A binder for this site on 6,7-dimethyl-8-ribityllumazine synthase, a riboflavin-pathway enzyme from Actinomycetota, had to cover a patchwork of chemistries. An exposed helix mixed polar and charged side chains with small greasy ones, and loops lay near both ends of it. The problem was to bury the nonpolar spots without leaving the polar groups between them short of partners.

The target sequence: MSNQRIPEIKIGKIKKSTRIAVITAIWNQDLTDHMLNQCNLTLADHGIKPTSIRVSGSFELIAAAKAAINKKFDAVIALGVVLKGETPHFDYVCQAVTNGLTQIAAETGKPIGFGVLTCDNHAQAKARAGFPGSIEDKGRDTAMAVLNSLIEHKKLG

The starting design, an 89-residue helical minibinder: SDLSVEELEEAIRRLRRFKSQLPNPDYEEEFKYVKSLVERTGKELIIYYGRQILGLIFMDGGPKAAKEIRKYLDELIKVVEKRRREKAQ

In silico complex, binder last:
């Protein structure tokens, strides 16, 4: 793990009233719970307390993201883990979730954070979930991308 | 920079007091202390566990998350104790 310092909470470009929905799959809960924690820490650094809900699996992220957009949320962060060894439908589920979330983003212009790990096995996903020693922090990185998009979209007027 | 042996010993005492007072410590004071600890240390594991506690206090207001805070506080204390032993050699 790098020697990165924890980012300070900044009085910044994002209003504390910004409504972000964080939707987290229950499947692979040990991993998705941690990804949610890392996402929440990132949002907390910017003074954002999200509306958080749980859905059963990564496929269910699609409809929940659309429901959040229909409820006028400013952005959505979708968190999930799909492991190849757990489902004979791995490619199908991964493609469906990716396409569904991409379509919502394209149709609405609202930031939709794609925080879905698609890996061969639990160890690969854990290495990307932001535990100490991880090679990636998917929950944190997805939240950062959404926050940056919210900030940058305001420049379009 | 990093914490001295004396600072690590104080951290252990303060964190154990925080733990003993759960679920009803002074969360504002504990937030300030843990934040200061995280900012002064160069040790990644202390930063990691400290941030988990800070996030739980921020998101859930402290008492609702006391069980999870205790879990991360146990790990944080272990890591600070290990670091103190390493520096005391």
């Amino acid at each position: 793990m790098s020697n990165q310092r924890i980012p300070e909470i900044k009085i910044g470009k994002i209003k504390k009233s910004t409504r972000i929905a964080v939707i987290t799959a229950i499947w692979n809960q040990d991993l998705t719970d941690h990804m949610l924690n890392q996402c929440n820490l990132t949002l907390a650094d910017h003074g954002i307390k999200p509306t958080s809900i749980r859905v059963s699996g990564s496929f269910e992220l699609i409809a929940a993201a659309k429901a959040a957009i229909n409820k006028k949320f400013d952005a959505v962060i979708a968190l999930g883990v799909v492991l190849k060894g757990e489902t004979p439908h791995f490619d199908y589920v991964c493609q469906a979730v990716t396409n569904g979330l991409t379509q919502i983003a394209a149709e609405t212009g609202k930031p939709i954070g794609f925080g879905v790990l698609t890996c061969d096995n639990h160890a690969q996903a854990k290495a990307r979930a932001g535990f100490p020693g991880s090679i990636e922090d998917k929950g944190r990185d997805t939240a950062m991308a959404v926050l940056n998009s919210l900030i940058e979209h305001k420049k379009l007027g | 920079s990093d914490l001295s042996v004396e600072e690590l010993e104080e951290a252990i005492r303060r964190l154990r007091r925080f733990k003993s007072q759960l679920p009803n410590p002074d969360y504002e004071e504990e937030f300030k202390y843990v934040k200061s600890l995280v900012e002064r240390t160069g040790k990644e594991l202390i930063i990691y566990y400290g941030r988990q506690i800070l996030g739980l206090i921020f998101m859930d207001g402290g008492p609702k998350a006391a069980k999870e805070i205790r879990k991360y506080l146990d790990e944080l204390i272990k890591v600070v104790e290990k670091r103190r032993r390493e520096k005391a050699q």

Nothing was tested at the bench, so every structure and every change in binding described here is a computer prediction.

At the outset, the binder met the target through its third helix. Its Leu45 rested on the target's Pro132, while its Tyr48 lay against Pro132 and His34 and hydrogen-bonded to the histidine. Midway along, binder Arg51 leaned on target Leu41 and formed a salt bridge with Asp45, and binder Gln52 hydrogen-bonded to target Gln38. Farther on, the binder's Phe58 covered target Ala44, Gly47 and Ile48, and its Met59 touched Asn40, Ala44, Lys49 and Pro50. Each round applied one or more swaps to the current lead, the best design up to that point.

Round 1 tried K43N+Q52H, and predicted engagement of the target waned sharply. The binder's Lys43 sat in a loop with no lasting hold on the target, whereas its Gln52 had bonded to target Gln38. Histidine can also hydrogen-bond, but its ring is stiffer than a glutamine and may not have reached the same partner. The variant could not be placed reliably on the target, and neither swap could be blamed alone.

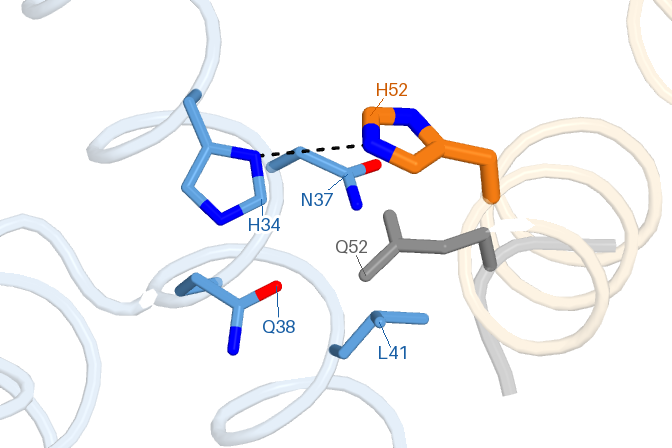
Q52H near target His34, Asn37, Gln38 and Leu41, with the old side chain in gray, the new one in orange and target residues in blue. These views use one predicted model apiece and draw its polar contacts as dashes; only those that persist from model to model count as bonds in the text.

With Q52H+F58Y introduced in round 2, the binder's predicted affinity fell. Besides replacing the glutamine that bonded to target Gln38, this added a hydroxyl to the ring covering Ala44, Gly47 and Ile48. A hydroxyl is costly to bury unless it finds a partner, but no convincing complex emerged to show whether it had. The starting design remained the current lead.

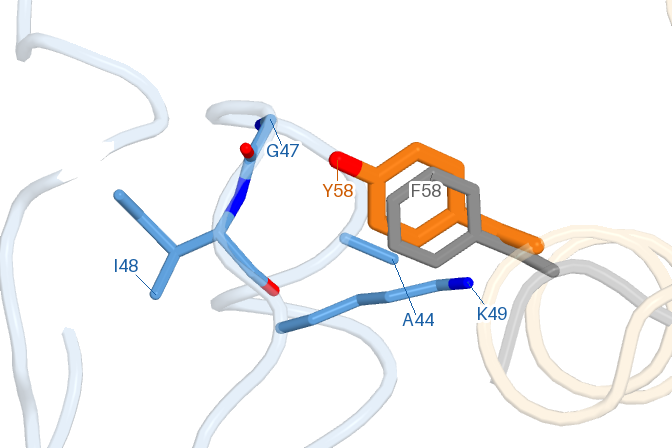
F58Y beside target Ala44, Gly47, Ile48 and Lys49.

In round 3, the R51G+Q52H+F58Y form was predicted to perform far better than the current lead, and it took over. The binder shifted on the target. Arg51's contacts with target Leu41 and Asp45 were gone, and the backbone of Gly51 hydrogen-bonded to target Asn37. Binder His52 bonded to target His34 and nestled against both His34 and Asn37. Binder Tyr58 lay on Ala44, Ile48 and Lys49, with a hydrogen bond to the backbone of Ile48.

Unchanged binder residues found new partners too. Lys35, on the second helix, took up the salt bridge with target Asp45, Glu44 met Pro132, and Tyr48 reached Phe131. In exchange, Leu45 came off Pro132 and Tyr48 lost its hydrogen bond to His34. Only R51G separated this variant from round 2, so removing the arginine was decisive in this setting. Plausibly, its long side chain had kept the helix from settling where the histidine and tyrosine could be useful.

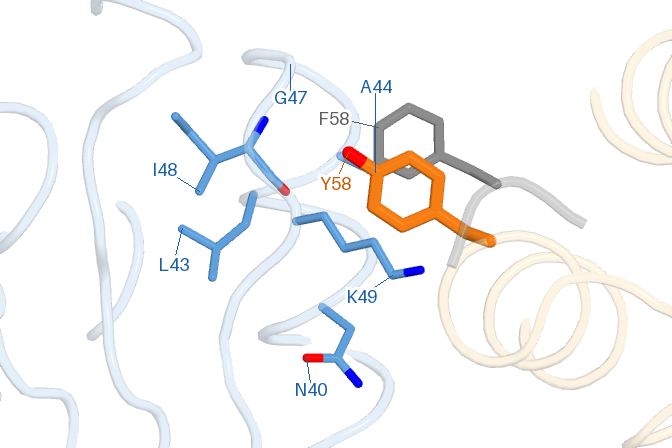
F58Y among target Asn40, Leu43, Ala44, Gly47, Ile48 and Lys49.

Round 4's K67E variant probably bound the target worse, according to the model, and was set aside. Position 67, on the binder's fourth helix, had no stable contact with the target as lysine or as glutamate. Reversing a charge can affect a helix or its long-range electrostatics, but the contacts did not explain the loss.

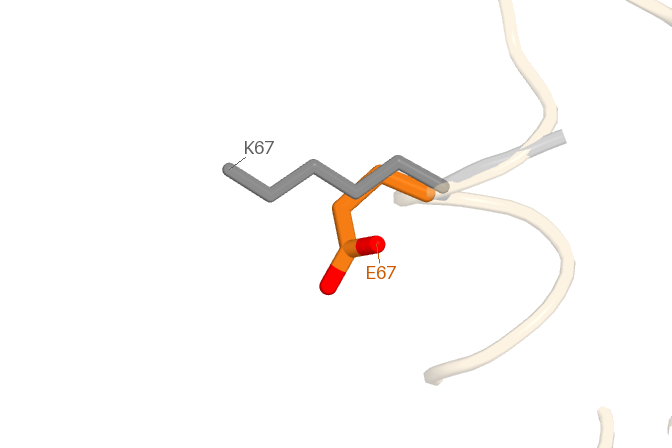
K67E, with no target residue near enough to draw.

Round 5 brought G42N: no gain and no loss in predicted binding. Neither the glycine nor the asparagine in this binder loop held on to the target. Asparagine can adopt some of the backbone shapes that glycine favors, which may be why it was tolerated. The current lead kept its glycine.

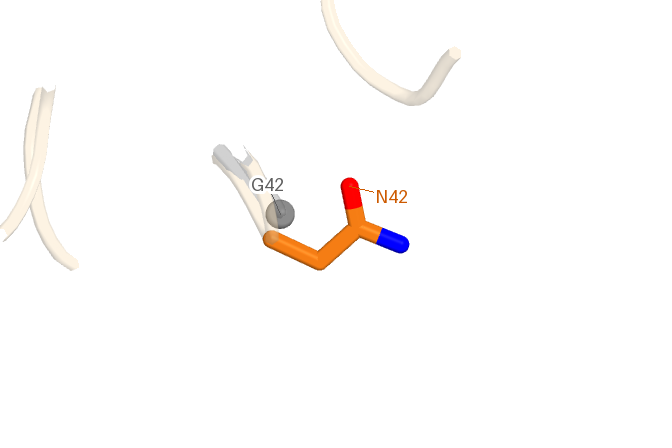
G42N, with no target residue within drawing range.

Round 6 tried K43N+R83Y, and predicted engagement of the target intensified, making this the current lead. Neither the binder's loop position 43 nor position 83 on its fourth helix made a persistent contact, before or after. Both swaps removed a positive charge, but the interface offered no explanation, and the credit could not be divided. Still, K43N had also been part of round 1, so it was evidently not harmful in every setting.

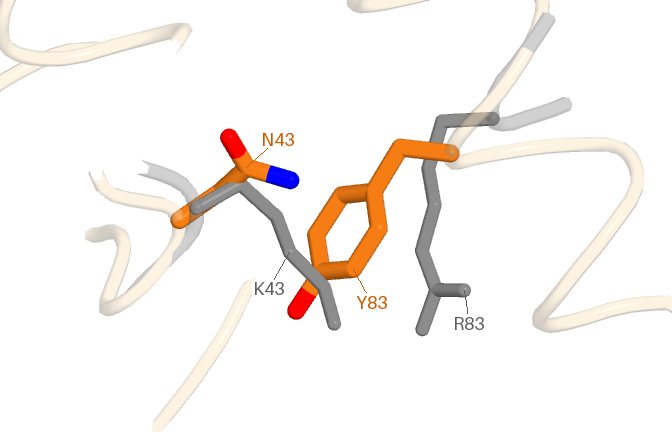
K43N+R83Y, with no target residues close enough to show.

With F31Y introduced in round 7, predicted affinity rose, and the swap was carried forward. Phe31, on the binder's second helix, had made no regular contact with the target, while Tyr31 just grazed target Ala44. The hydroxyl may have suited the partly wet rim of the interface, though so faint a touch is thin evidence for a mechanism.

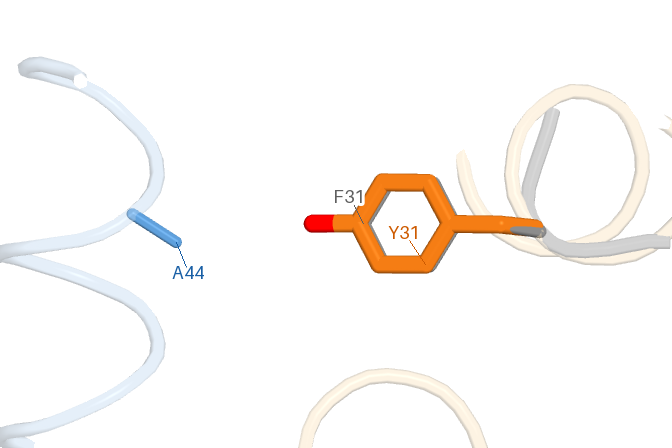
F31Y next to target Ala44.

In round 8, the E44Y+G51V+G55F form performed far worse than the current lead in the predictions. Binder Glu44 had rested on target Pro132 and hydrogen-bonded to the backbone of Gly133. Binder Gly51 had bonded to target Asn37, and Gly55, a turn along the helix, had brushed Asn37 and Leu41. The variant had no dependable docking position. A branched valine and a phenyl ring could have crowded the place where the helices came close, although losing the glutamate may also have mattered.

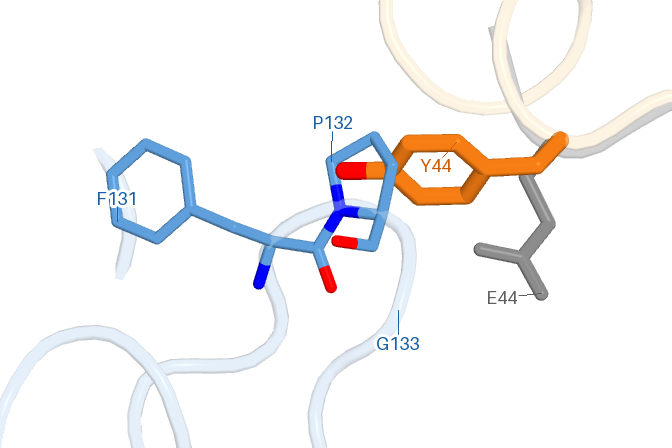
E44Y by target Phe131, Pro132 and Gly133, with the variant laid onto the earlier design's pose.

Round 9's E44R+G51D variant was expected to bind worse and was not kept. Binder Arg44 lay against target Pro132 and Gly133 but lacked the glutamate's hydrogen bond, as would fit a backbone site that needs an acceptor. Binder Asp51 preserved the backbone bond to target Asn37 and added contact with Leu41, so a short side chain could fit there. The lost bond or a poorly placed aspartate charge could each account for the decline.

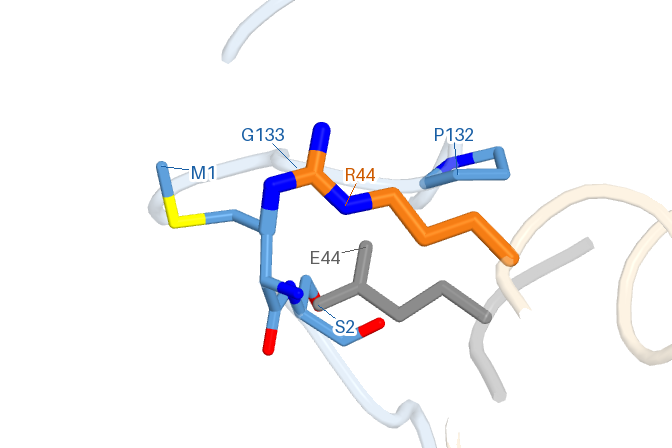
E44R with target Met1, Ser2, Pro132 and Gly133.

Round 10 brought G51L+H52Y+Y58H: a drop, with much weaker predicted binding. The swaps put bulk at the binder's close approach to target Asn37, enlarged the ring that bonded to His34, and shortened the one that reached the backbone of Ile48. No trustworthy complex was found, and with all these sites disturbed together, the cause could not be narrowed down.

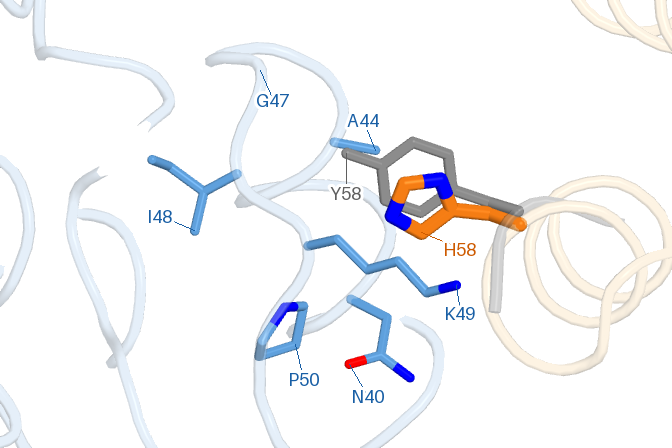
Y58H overlaid on the earlier design's pose, near target Asn40, Ala44, Gly47, Ile48, Lys49 and Pro50.

Round 11 tried H52L alone, and predicted engagement waned steeply, leaving no well-defined binding mode. The binder's histidine had fitted against target His34 and Asn37 while hydrogen-bonding to His34. Leucine offers similar bulk, but it is not flat and has no polar atoms in its side chain. This polar stretch of the target seemed to need more than a greasy filler.

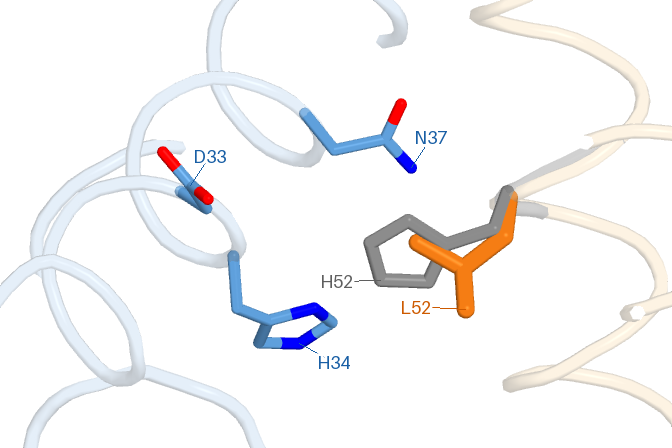
H52L near target Asp33, His34 and Asn37, superimposed on the earlier design's pose.

With K35V+E44Y+M59K introduced in round 12, predicted affinity fell a long way. Binder Val35 could not replace the lysine's salt bridge to target Asp45, and Tyr44 removed the carboxylate near Gly133. Binder Lys59 put a positive charge where methionine had lain against target Asn40, Lys49 and Pro50, risking repulsion from Lys49. Any of these could have contributed, but the binder's placement was too uncertain to say.

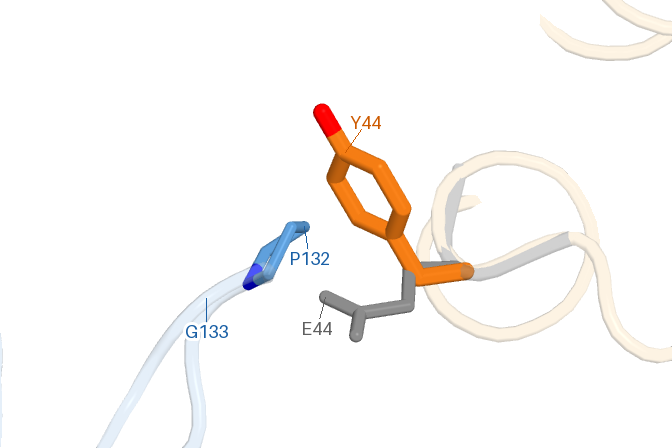
E44Y beside target Pro132 and Gly133, shown on the earlier design's pose.

In round 13, the L45Q+M59W form was computed to perform far worse than the current lead. By this stage, binder Leu45 was back on target Pro132, and glutamine made that nonpolar contact more polar. Tryptophan replaced the binder's slim, flexible Met59 with a broad, rigid ring that may not have fitted by target Asn40, Lys49 and Pro50. No credible complex was available to separate these explanations.

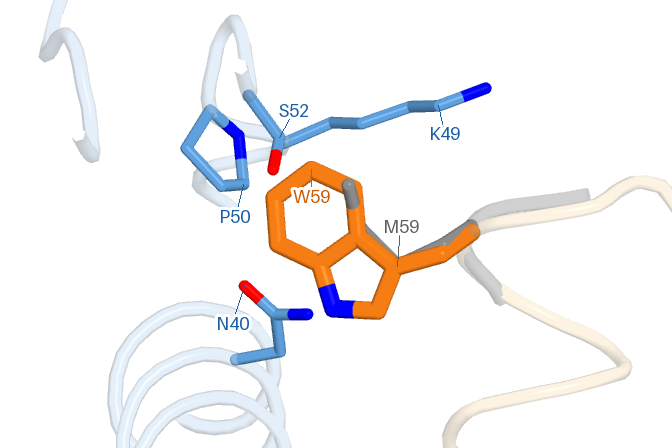
M59W laid onto the earlier design's pose, with target Asn40, Lys49, Pro50 and Ser52.

Round 14's E44F+Y58F variant probably bound much worse, the model suggested, and it found no clear seat on the target. Both phenylalanines could still offer nonpolar surface, but neither side chain could hydrogen-bond. The binder thus gave up its links to the target backbone at Gly133 and Ile48, at opposite ends of the site, which may together have held the helix in register.

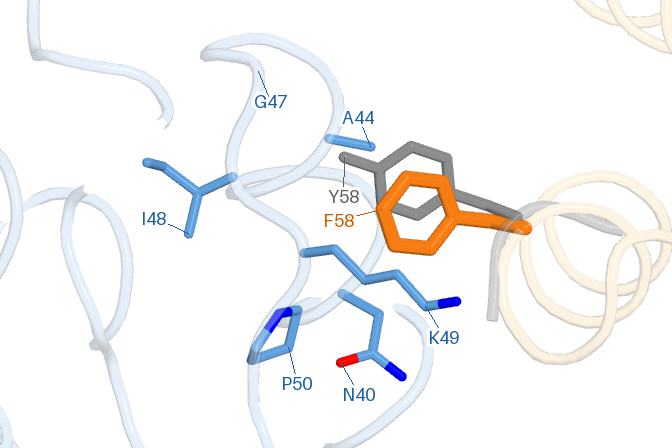
Y58F placed on the earlier design's pose, among target Asn40, Ala44, Gly47, Ile48, Lys49 and Pro50.

Round 15 brought Y58K: a drop, predicted to bind far worse and with no settled orientation. The binder's tyrosine had spread its ring over target Ala44, Ile48 and Lys49 and bonded to the Ile48 backbone. Lysine can donate a hydrogen bond too, but it is floppy, has no flat face and would bring a like charge near Lys49. Being a donor was apparently not enough.

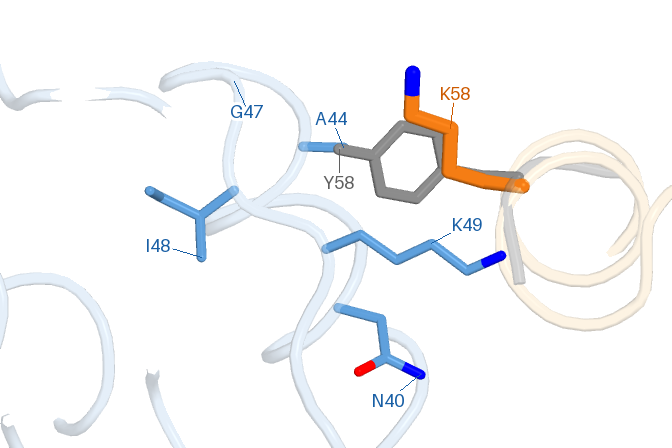
Y58K near target Asn40, Ala44, Gly47, Ile48 and Lys49, overlaid on the earlier design's pose.

Round 16 tried Y48K+Y58L, and predicted engagement waned severely. Binder Tyr48 had sat against target His34, Phe131 and Pro132, a cluster of rings well suited to an aromatic partner. Leucine at binder position 58 stayed nonpolar but could not bond to the Ile48 backbone. The model could not position this variant with confidence, and the share owed to each tyrosine remained unknown.

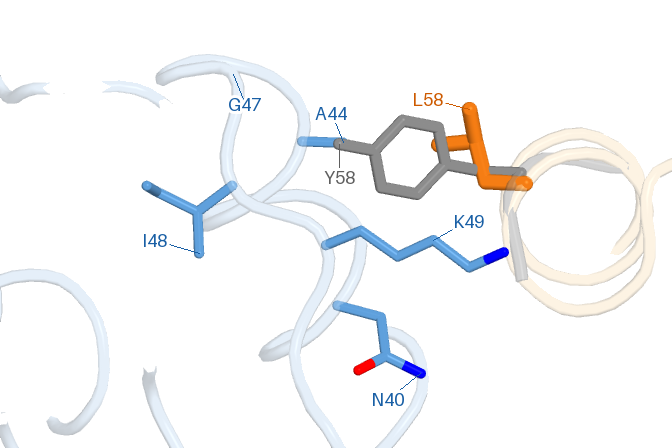
Y58L on the earlier design's pose, with target Asn40, Ala44, Gly47, Ile48 and Lys49.

With H52Q+Y58F introduced in round 17, predicted affinity fell heavily, and no reliable complex appeared. These swaps restored the binder's starting residues, removing the histidine that bonded to target His34 and the hydroxyl that could reach Ile48, while Gly51 stayed. Read alongside round 2, this suggested that the glycine helped in partnership with one or both of those side chains.

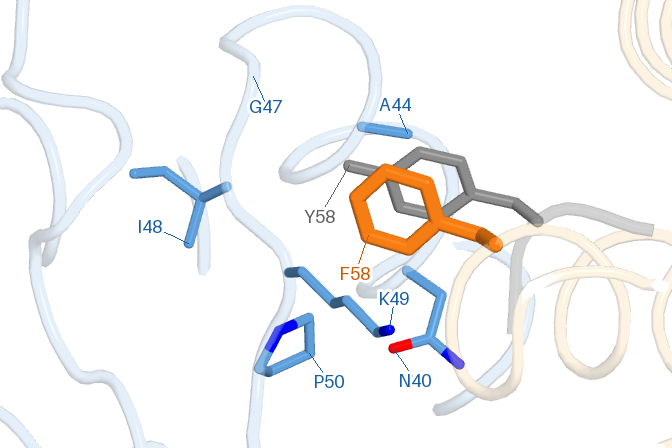
Y58F beside target Asn40, Ala44, Gly47, Ile48, Lys49 and Pro50.

The best design overall was therefore the one from round 7, carrying F31Y+K43N+R51G+Q52H+F58Y+R83Y. It had a confidently modelled interface and was predicted to bind far better than the starting design.

Its sequence: SDLSVEELEEAIRRLRRFKSQLPNPDYEEEYKYVKSLVERTGNELIIYYGGHILGLIYMDGGPKAAKEIRKYLDELIKVVEKYRREKAQ

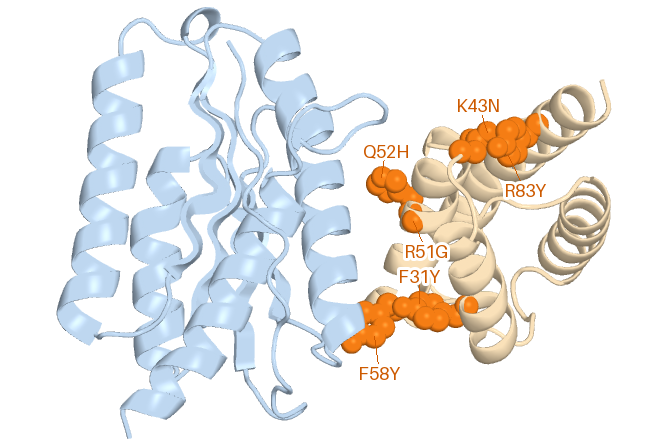
The whole final complex, with the target in pale blue, the binder in pale orange and side chains that differ from the start as orange spheres.

For this target, the predictions favored a binder helix that lay close to the surface and paired snug packing with hydrogen bonds. At its center, they favored glycine at binder position 51, with the backbone bonding to target Asn37, and histidine at 52, facing His34. At one end, they favored tyrosine at 58, covering target Ala44, Ile48 and Lys49 and bonding to the backbone, with a flexible, uncharged Met59 beside it. At the other, the preferred design used Glu44 to reach the target's Gly133 backbone, a nonpolar Leu45 on Pro132, and an aromatic Tyr48 against His34, Phe131 and Pro132. From the second helix, a positive Lys35 paired with target Asp45 and Tyr31 sat at the rim.

The clearest things to avoid were leucine at binder position 52, lysine at 58 and, away from the interface, glutamate at 67. The predictions also went against bulk at 51 and 55, tryptophan or lysine at 59, and replacing the side chains at 35, 44, 45 or 48, though those swaps were only tried in combination. Above all, they favored treating positions 51, 52 and 58 as a set, since the same histidine and tyrosine that fared poorly beside an arginine fared very well beside a glycine.